User: The target is a DRBM domain-containing protein from Gelatoporiaceae.

Target sequence: MSTDDGVVALNNLLQQRNELHLLVWEDKPSGPRHDTIWTSRCRLQGEVIGEGQGGQKQKARNMAAKEAVKALTNLENH

Starting antibody Fv, each chain numbered sequentially: VH: EVQLQESGPGLVKPGGSLSLSCAASGFDISYYGMSWVRQTPERGLEWVAYISVIGYADYAPSTVKGRFTVSRDNAKNTLYLQMNSLTSEDTAVYYCAATDVFVPEILNYWGQGTLVTVSS VL: DIQMTQSPASLSASVGDRVTITCRASENIRILLAWYQQKPGKSPKLLVYNANNLAEGVPSRFSGSGSGTDFSLTISSLQPEDFATYYCQHYYISPFTFGSGTKLEIK

Predicted starting complex, target first:
Amino acid sequence: MSTDDGVVALNNLLQQRNELHLLVWEDKPSGPRHDTIWTSRCRLQGEVIGEGQGGQKQKARNMAAKEAVKALTNLENH
Amino acid sequence: EVQLQESGPGLVKPGGSLSLSCAASGFDISYYGMSWVRQTPERGLEWVAYISVIGYADYAPSTVKGRFTVSRDNAKNTLYLQMNSLTSEDTAVYYCAATDVFVPEILNYWGQGTLVTVSS
Amino acid sequence: DIQMTQSPASLSASVGDRVTITCRASENIRILLAWYQQKPGKSPKLLVYNANNLAEGVPSRFSGSGSGTDFSLTISSLQPEDFATYYCQHYYISPFTFGSGTKLEIK
């Protein structure tokens, strides 16, 4: 699901791999308070596997999580 | 056999620049997070820079930020560290190291290290 | 930044001794901590990852424990090849700082 809940998809994938407990979120706001841009990164054992931005933290995390699912799927195929 | 080999030792004057390379064999670096770590007897091990599988680069704060750039050339299976505005504080043995994201062992491959000396 | 406080800085022990080295993080890093062994003139070698998992090929006399902020590495019966410097490192968020090291020397 594209914009629905990338975080749920990532959590499910990592749970299947028994790696959910190794996931760390790094969220950073920037810009003025009335126009805040969130940048979120998901790290698996320190490795940044996804990054996203949005006007709300949850949107930034969903973008990052979608990138992470794609990256992990490609790495598994190697 | 998995192997990481840093470029040979370097001597540079303060204010100068040096580019380090790290050639990988036995694995494809495009599937690994790659790091540079340096060491002196006085300071021990110090993480310098990292480039993720998705291309995100991160640097140790204040001491190297803005002066060093990490990059990789996946076609050549080689990691690079460009070091500018060098000072004597940058004298160290520099290691490259790799983390297989699919296998849960961090920094489990290391090169043998290369000495960088910054001296008048 | 998350600081790693490692102790002791040095330790003298005899073959057969049980030794424990500690590492304390300035913030909760969950289990995202590794231990490395380094002998003079050699690159570091991963011993333990995620606080308590032995890396491939590491003898079972090594064990790691801890979570959150307090971690330890234990060698249950020292062998001659274990005299080295040991480092901890976290990988929770950047920067991935190391402890200052513990030099383990033969008595």

Reply: All structures and binding effects here are model predictions, so experiments might show something different.

User: With H: and L: marking the antibody chains and target residues unprefixed, comment on whether L:I31M/L:Y91F favours or disfavours binding.

Reply: It disfavours predicted binding. L:Ile31 in CDR-L1 rests on Leu22, while L:Tyr91 in CDR-L3 lies against Gln45 and forms a backbone hydrogen bond with Gly46. The candidate has no reliable pose, so neither the flexible methionine nor the missing hydroxyl can be singled out.

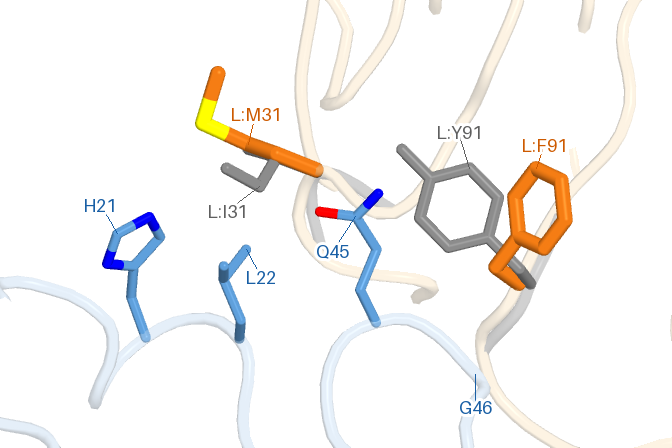
L:I31M/L:Y91F near Leu22, Gln45 and Gly46, with old side chains gray, new ones orange and target residues blue. Throughout, dashed lines are the polar contacts of just the one model drawn; some don't hold up in repeat predictions, and the text doesn't count them.

User: Tell me whether the H:Y56Q candidate gains or loses affinity.

Reply: It is predicted to lose a great deal. H:Tyr56 in CDR-H2 covers the strand residues Arg41 and Val48, and with glutamine the placement becomes uncertain. A broad ring probably suits that surface better than a slim polar chain.

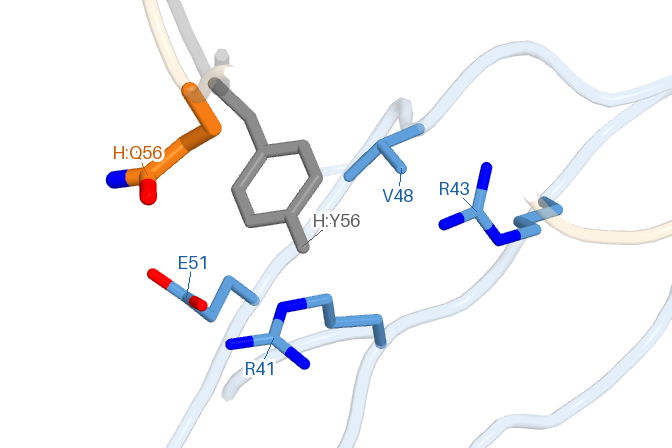
H:Y56Q, overlaid on the earlier pose, near Arg41 and Val48.

User: Does H:Y32S/L:I93N improve binding, or is it a liability?

Reply: It improves predicted binding and becomes the incumbent. In CDR-H1, H:Tyr32 has no stable contact, whereas serine grazes Glu47. L:Asn93 brushes Glu26 and Arg43 as isoleucine does, but no longer Val24. Such faint contacts do not explain the gain.

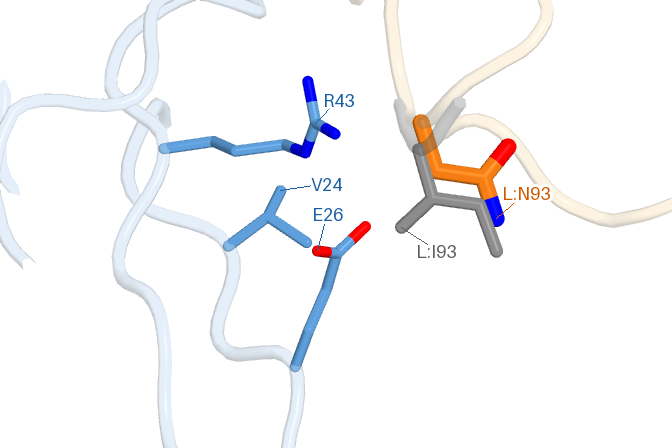
L:I93N near Val24, Glu26 and Arg43.

User: Classify the effect of H:S52R/H:Y56L on affinity: enhancing, neutral or detrimental?

Reply: Strongly detrimental, by prediction. H:Ser52 in CDR-H2 sits against Val48 and hydrogen-bonds to its backbone. Arginine may be too long there, and leucine removes the ring covering Arg41. Either could account for the unresolved binding mode.

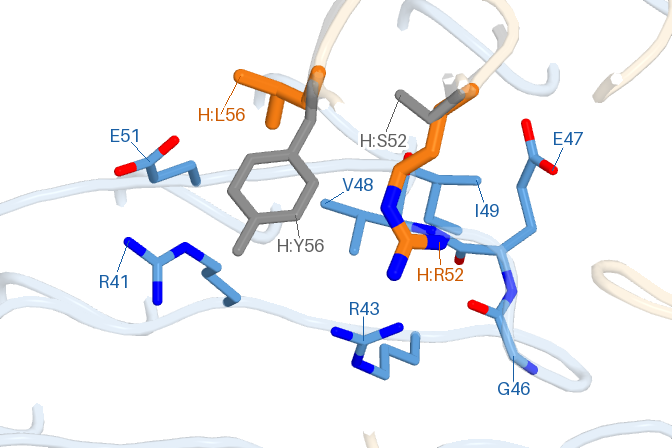
H:S52R/H:Y56L, overlaid on the earlier pose, near Arg41 and Val48.

User: Could you say whether H:G33R/H:S52D/L:Y91I is favourable?

Reply: No, it is expected to be very unfavourable, and no dependable pose emerges. Arginine adds bulk where H:Gly33 skims Glu47, aspartate puts a negative charge near that glutamate, and isoleucine replaces the ring against Gln45. Their effects cannot be separated.

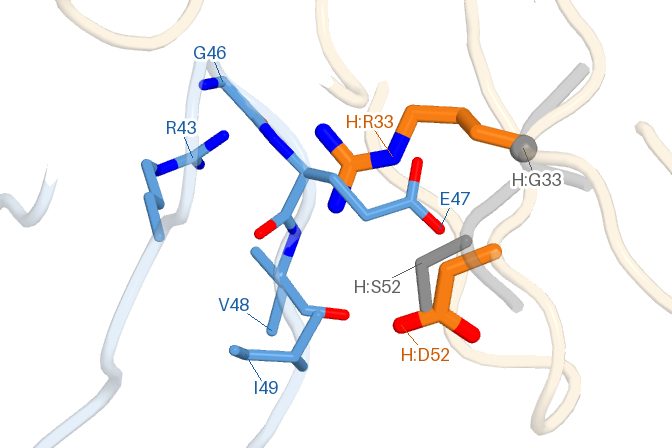
H:G33R/H:S52D, overlaid on the earlier pose, near Glu47 and Val48.

User: Does H:Y31T/H:G33K/L:N50S favour or disfavour binding?

Reply: It heavily disfavours modelled binding. In the incumbent, H:Tyr31 leans on Leu75 and His78, and L:Asn50 in CDR-L2 hydrogen-bonds to Gln45. Shorter replacements may not reach, and lysine may crowd Glu47 despite its complementary charge, but the candidate's position is too uncertain to tell.

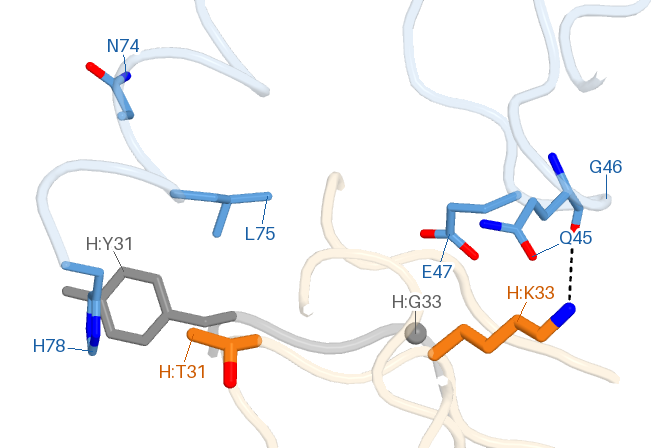
H:Y31T/H:G33K near Glu47, Leu75 and His78.

User: Does H:V53I/H:T99R/L:F96Y gain or lose affinity?

Reply: It gains predicted affinity and takes over as incumbent. H:Ile53 keeps valine's packing and backbone hydrogen bond with Glu47. In CDR-H3, H:Arg99 reaches the backbone of Gln45, where threonine has no lasting contact. L:Phe96 only rests on Gly46, while tyrosine hydrogen-bonds to its backbone and to Arg43.

Elsewhere, H:Ile54 gains contact with Glu67 and L:Tyr91 packs against Gly46, although H:Asp58 loses its salt bridge to Arg43. The new bonds to exposed loop backbone plausibly help, but no change is isolated.

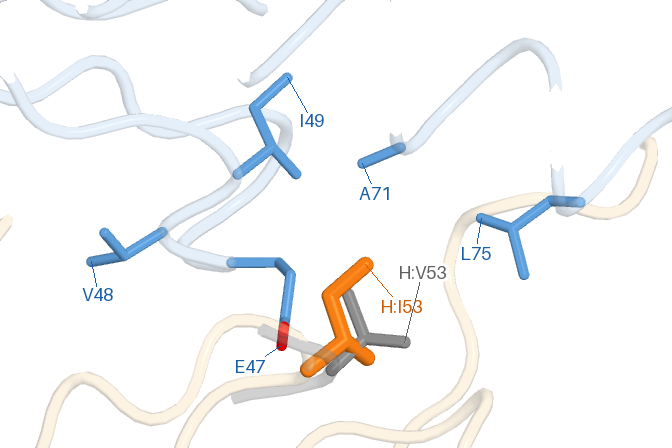
H:V53I near Glu47, Ile49 and Leu75.

User: Is H:S52L an improvement or a liability?

Reply: A major predicted liability, leaving the antibody without a trustworthy placement. Leucine cannot make serine's hydrogen bond to the Val48 backbone and needs more room. This lone change suggests that a small polar group fits the strand edge best.

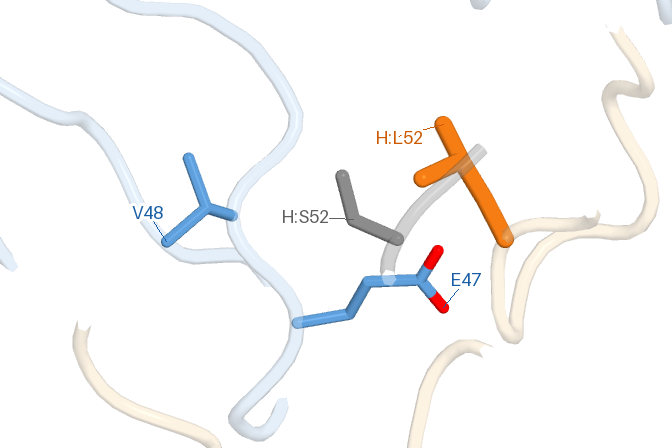
H:S52L near Glu47 and Val48.

User: How would you classify L:Y92E: enhancing, neutral or detrimental?

Reply: Severely detrimental in the model. L:Tyr92 packs against Val24, whereas glutamate only grazes Val24 and Arg43, forming no salt bridge. Neighbouring L:Tyr91 also loses its packing against Gly46. A charged side chain seems a poor cover for this hydrophobic spot.

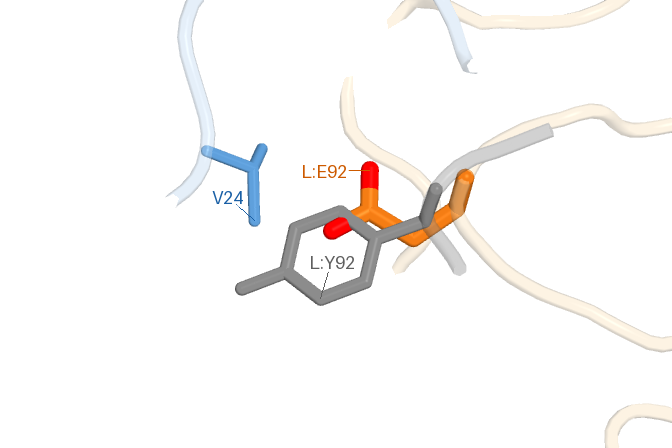
L:Y92E beside Val24.

User: Is H:Y31S/L:R30Q a favourable change?

Reply: No, the prediction is highly unfavourable. It removes both the ring on Leu75 and the CDR-L1 arginine that hydrogen-bonds to the Leu23 backbone. Both replacements are shorter and may fall short of their partners, though no clear pose is available to check.

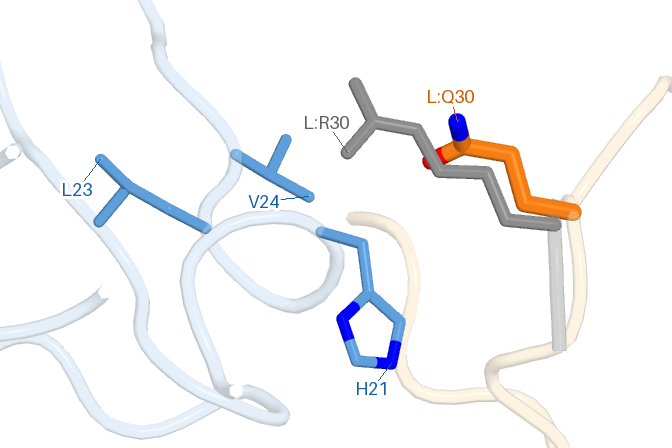
L:R30Q, overlaid on the earlier pose, near His21 and Leu23.

User: Comment on whether H:S52N/L:Y91W favours binding.

Reply: It sharply disfavours computed binding, with no convincing docking. Asparagine is polar but larger than the serine against Val48, and tryptophan outsizes the tyrosine against Gln45 and Gly46. Crowding at either site is plausible.

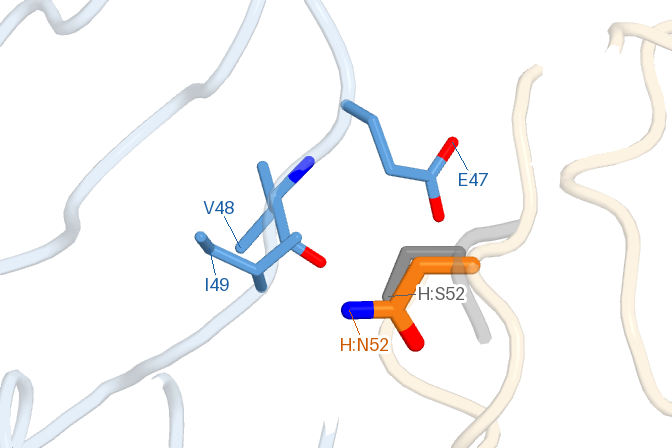
H:S52N, overlaid on the earlier pose, near Glu47 and Val48.

User: Tell me whether H:S52G/L:Y92S gains or loses affinity.

Reply: It is expected to lose much of its affinity, and its orientation is unsettled. Glycine lacks the hydroxyl for bonding to Val48, and serine offers little surface to Val24. Avoiding bulk is evidently not enough, although either change could be responsible.

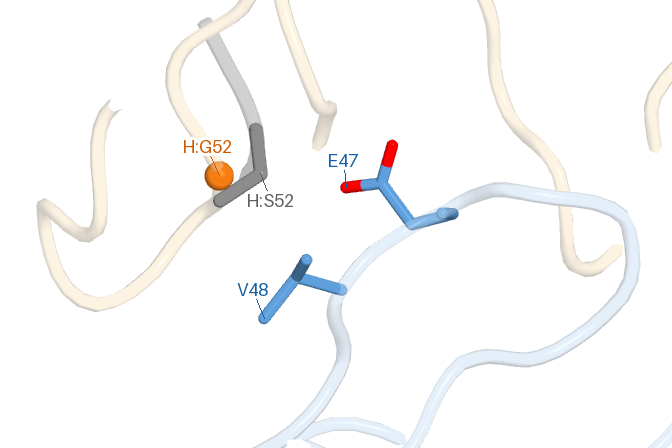
H:S52G near Glu47 and Val48.

User: Does H:V101I improve binding, or is it a liability?

Reply: It improves modelled binding and is the new incumbent. H:Val101 in CDR-H3 packs against Gln45 and Glu47, and isoleucine keeps both while reaching Leu44. The extra carbon probably buries more hydrophobic surface, outweighing the loss of H:Ile54's contact with Glu67.

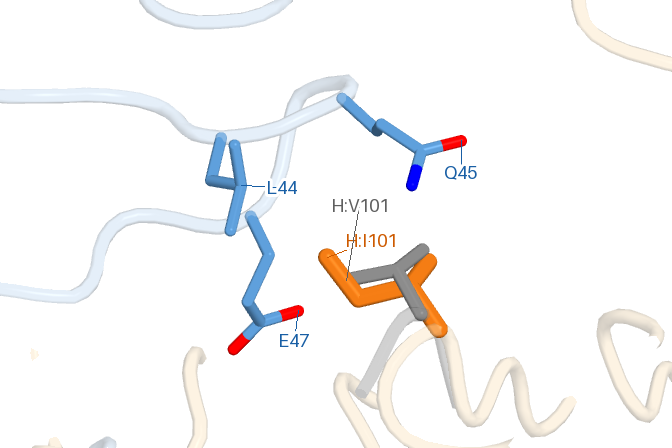
H:V101I near Leu44, Gln45 and Glu47.

User: Classify H:S52T/H:I54R/L:Y96H: enhancing, neutral or detrimental?

Reply: Predicted to be very detrimental, with no credible pose. Threonine keeps a hydroxyl but adds a methyl beside Val48. Arginine brings charge where H:Ile54 lies along Val48, Ile49 and Gly50, and histidine may be too short to bridge Arg43 and Gly46. The cause stays ambiguous.

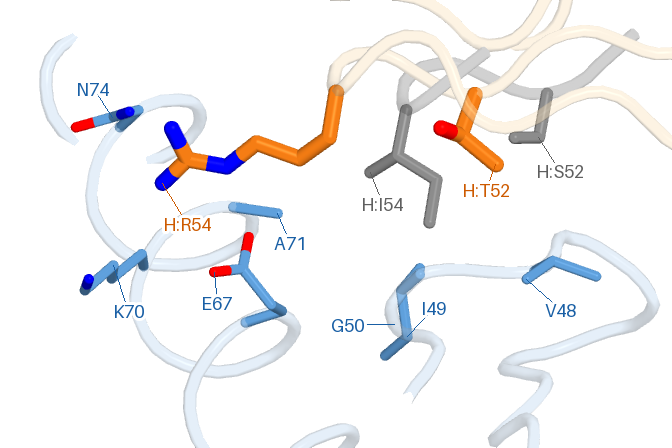
H:S52T/H:I54R near Val48, Ile49 and Gly50.

User: Could you say whether H:Y50K/H:D100Y/L:N50R is favourable?

Reply: No, it is computed to be far weaker. H:Tyr50 packs on Glu47 and hydrogen-bonds to it and to the Val48 backbone. Lysine instead forms a salt bridge with Glu47 and bonds to the Gly46 backbone. H:Tyr100 loses aspartate's faint touch on His78, and L:Arg50 trades asparagine's Gln45 bond for packing on Leu22.

H:Gly33 and H:Arg99 also lose their bonds to Glu47 and Gln45, and H:Ile101 leaves Leu44. The salt bridge and other new contacts around Gln45 and Gly46 apparently cannot compensate.

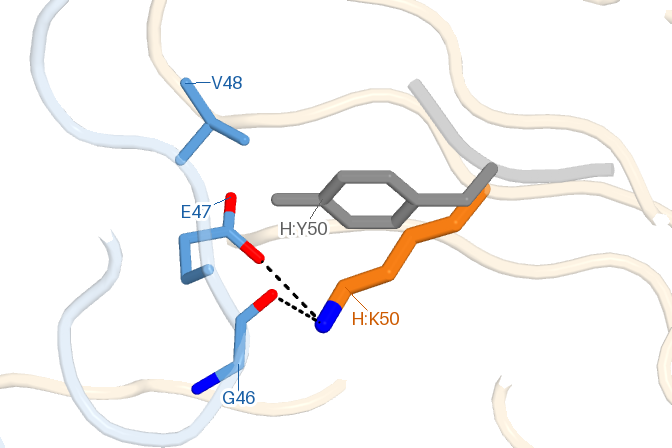
H:Y50K near Gly46, Glu47 and Val48.

User: Does L:R30F favour or disfavour binding?

Reply: It greatly disfavours predicted binding. L:Arg30 hydrogen-bonds to the backbones of His21 and Leu23, while phenylalanine, lacking side-chain donors, makes no persistent contact. The heavy chain's contacts shift too: H:Phe102 leaves Glu47 for Arg17, and H:Gly33 loses its Glu47 bond. The arginine probably helps hold the whole Fv in position.

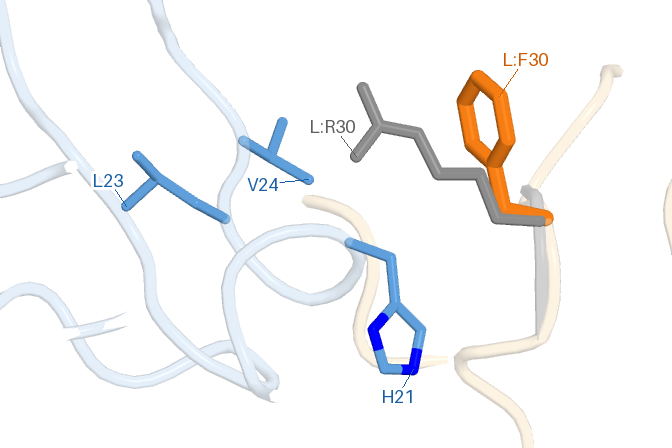
L:R30F near His21, Leu23 and Val24.

User: Which design is best overall, and what does this target want?

Reply: The incumbent, carrying H:Y32S/H:V53I/H:T99R/H:V101I/L:I93N/L:F96Y, has a confidently modelled interface and far better predicted binding than the start.

Its sequence is: VH: EVQLQESGPGLVKPGGSLSLSCAASGFDISYSGMSWVRQTPERGLEWVAYISIIGYADYAPSTVKGRFTVSRDNAKNTLYLQMNSLTSEDTAVYYCAARDIFVPEILNYWGQGTLVTVSS VL: DIQMTQSPASLSASVGDRVTITCRASENIRILLAWYQQKPGKSPKLLVYNANNLAEGVPSRFSGSGSGTDFSLTISSLQPEDFATYYCQHYYNSPYTFGSGTKLEIK

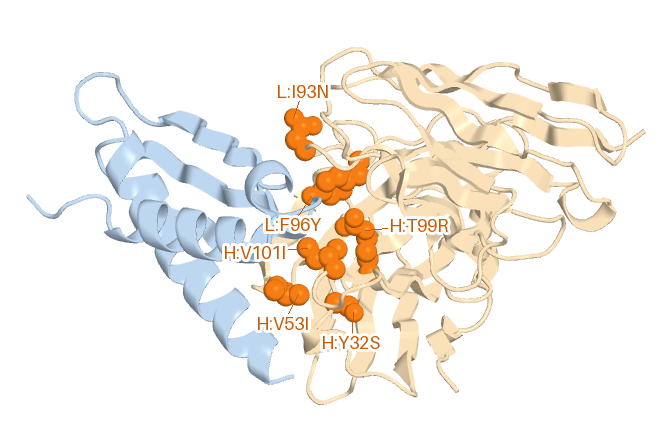
The whole final complex, target pale blue and binder pale orange, with changed side chains as orange spheres.

The predictions favour hydrogen bonds to the target's exposed backbone from Gln45 to Val48, supplied by H:Arg99, L:Tyr96, H:Tyr50 and the small H:Ser52, and by the backbones of H:Gly33, H:Ile53 and L:Tyr91. L:Arg30 offers a long donor to His21 and Leu23. H:Asp58 pairs with Arg43 again in this design, and L:Asn50 bonds to Gln45.

Around these bonds, they favour aromatic rings, with H:Tyr56 over Arg41 and Val48, L:Tyr92 on Val24, and H:Tyr31 and H:Phe102 at Leu75. Branched hydrophobic chains suit Leu44, through H:Ile101, and Val48 to Gly50, through H:Ile54.

The clearest things to avoid are leucine at H:Ser52, glutamine at H:Tyr56, glutamate at L:Tyr92 and phenylalanine at L:Arg30. Every candidate replacing H:Ser52, H:Gly33, H:Tyr31 or L:Tyr91 fares worse in prediction, though nearly all carry other changes too.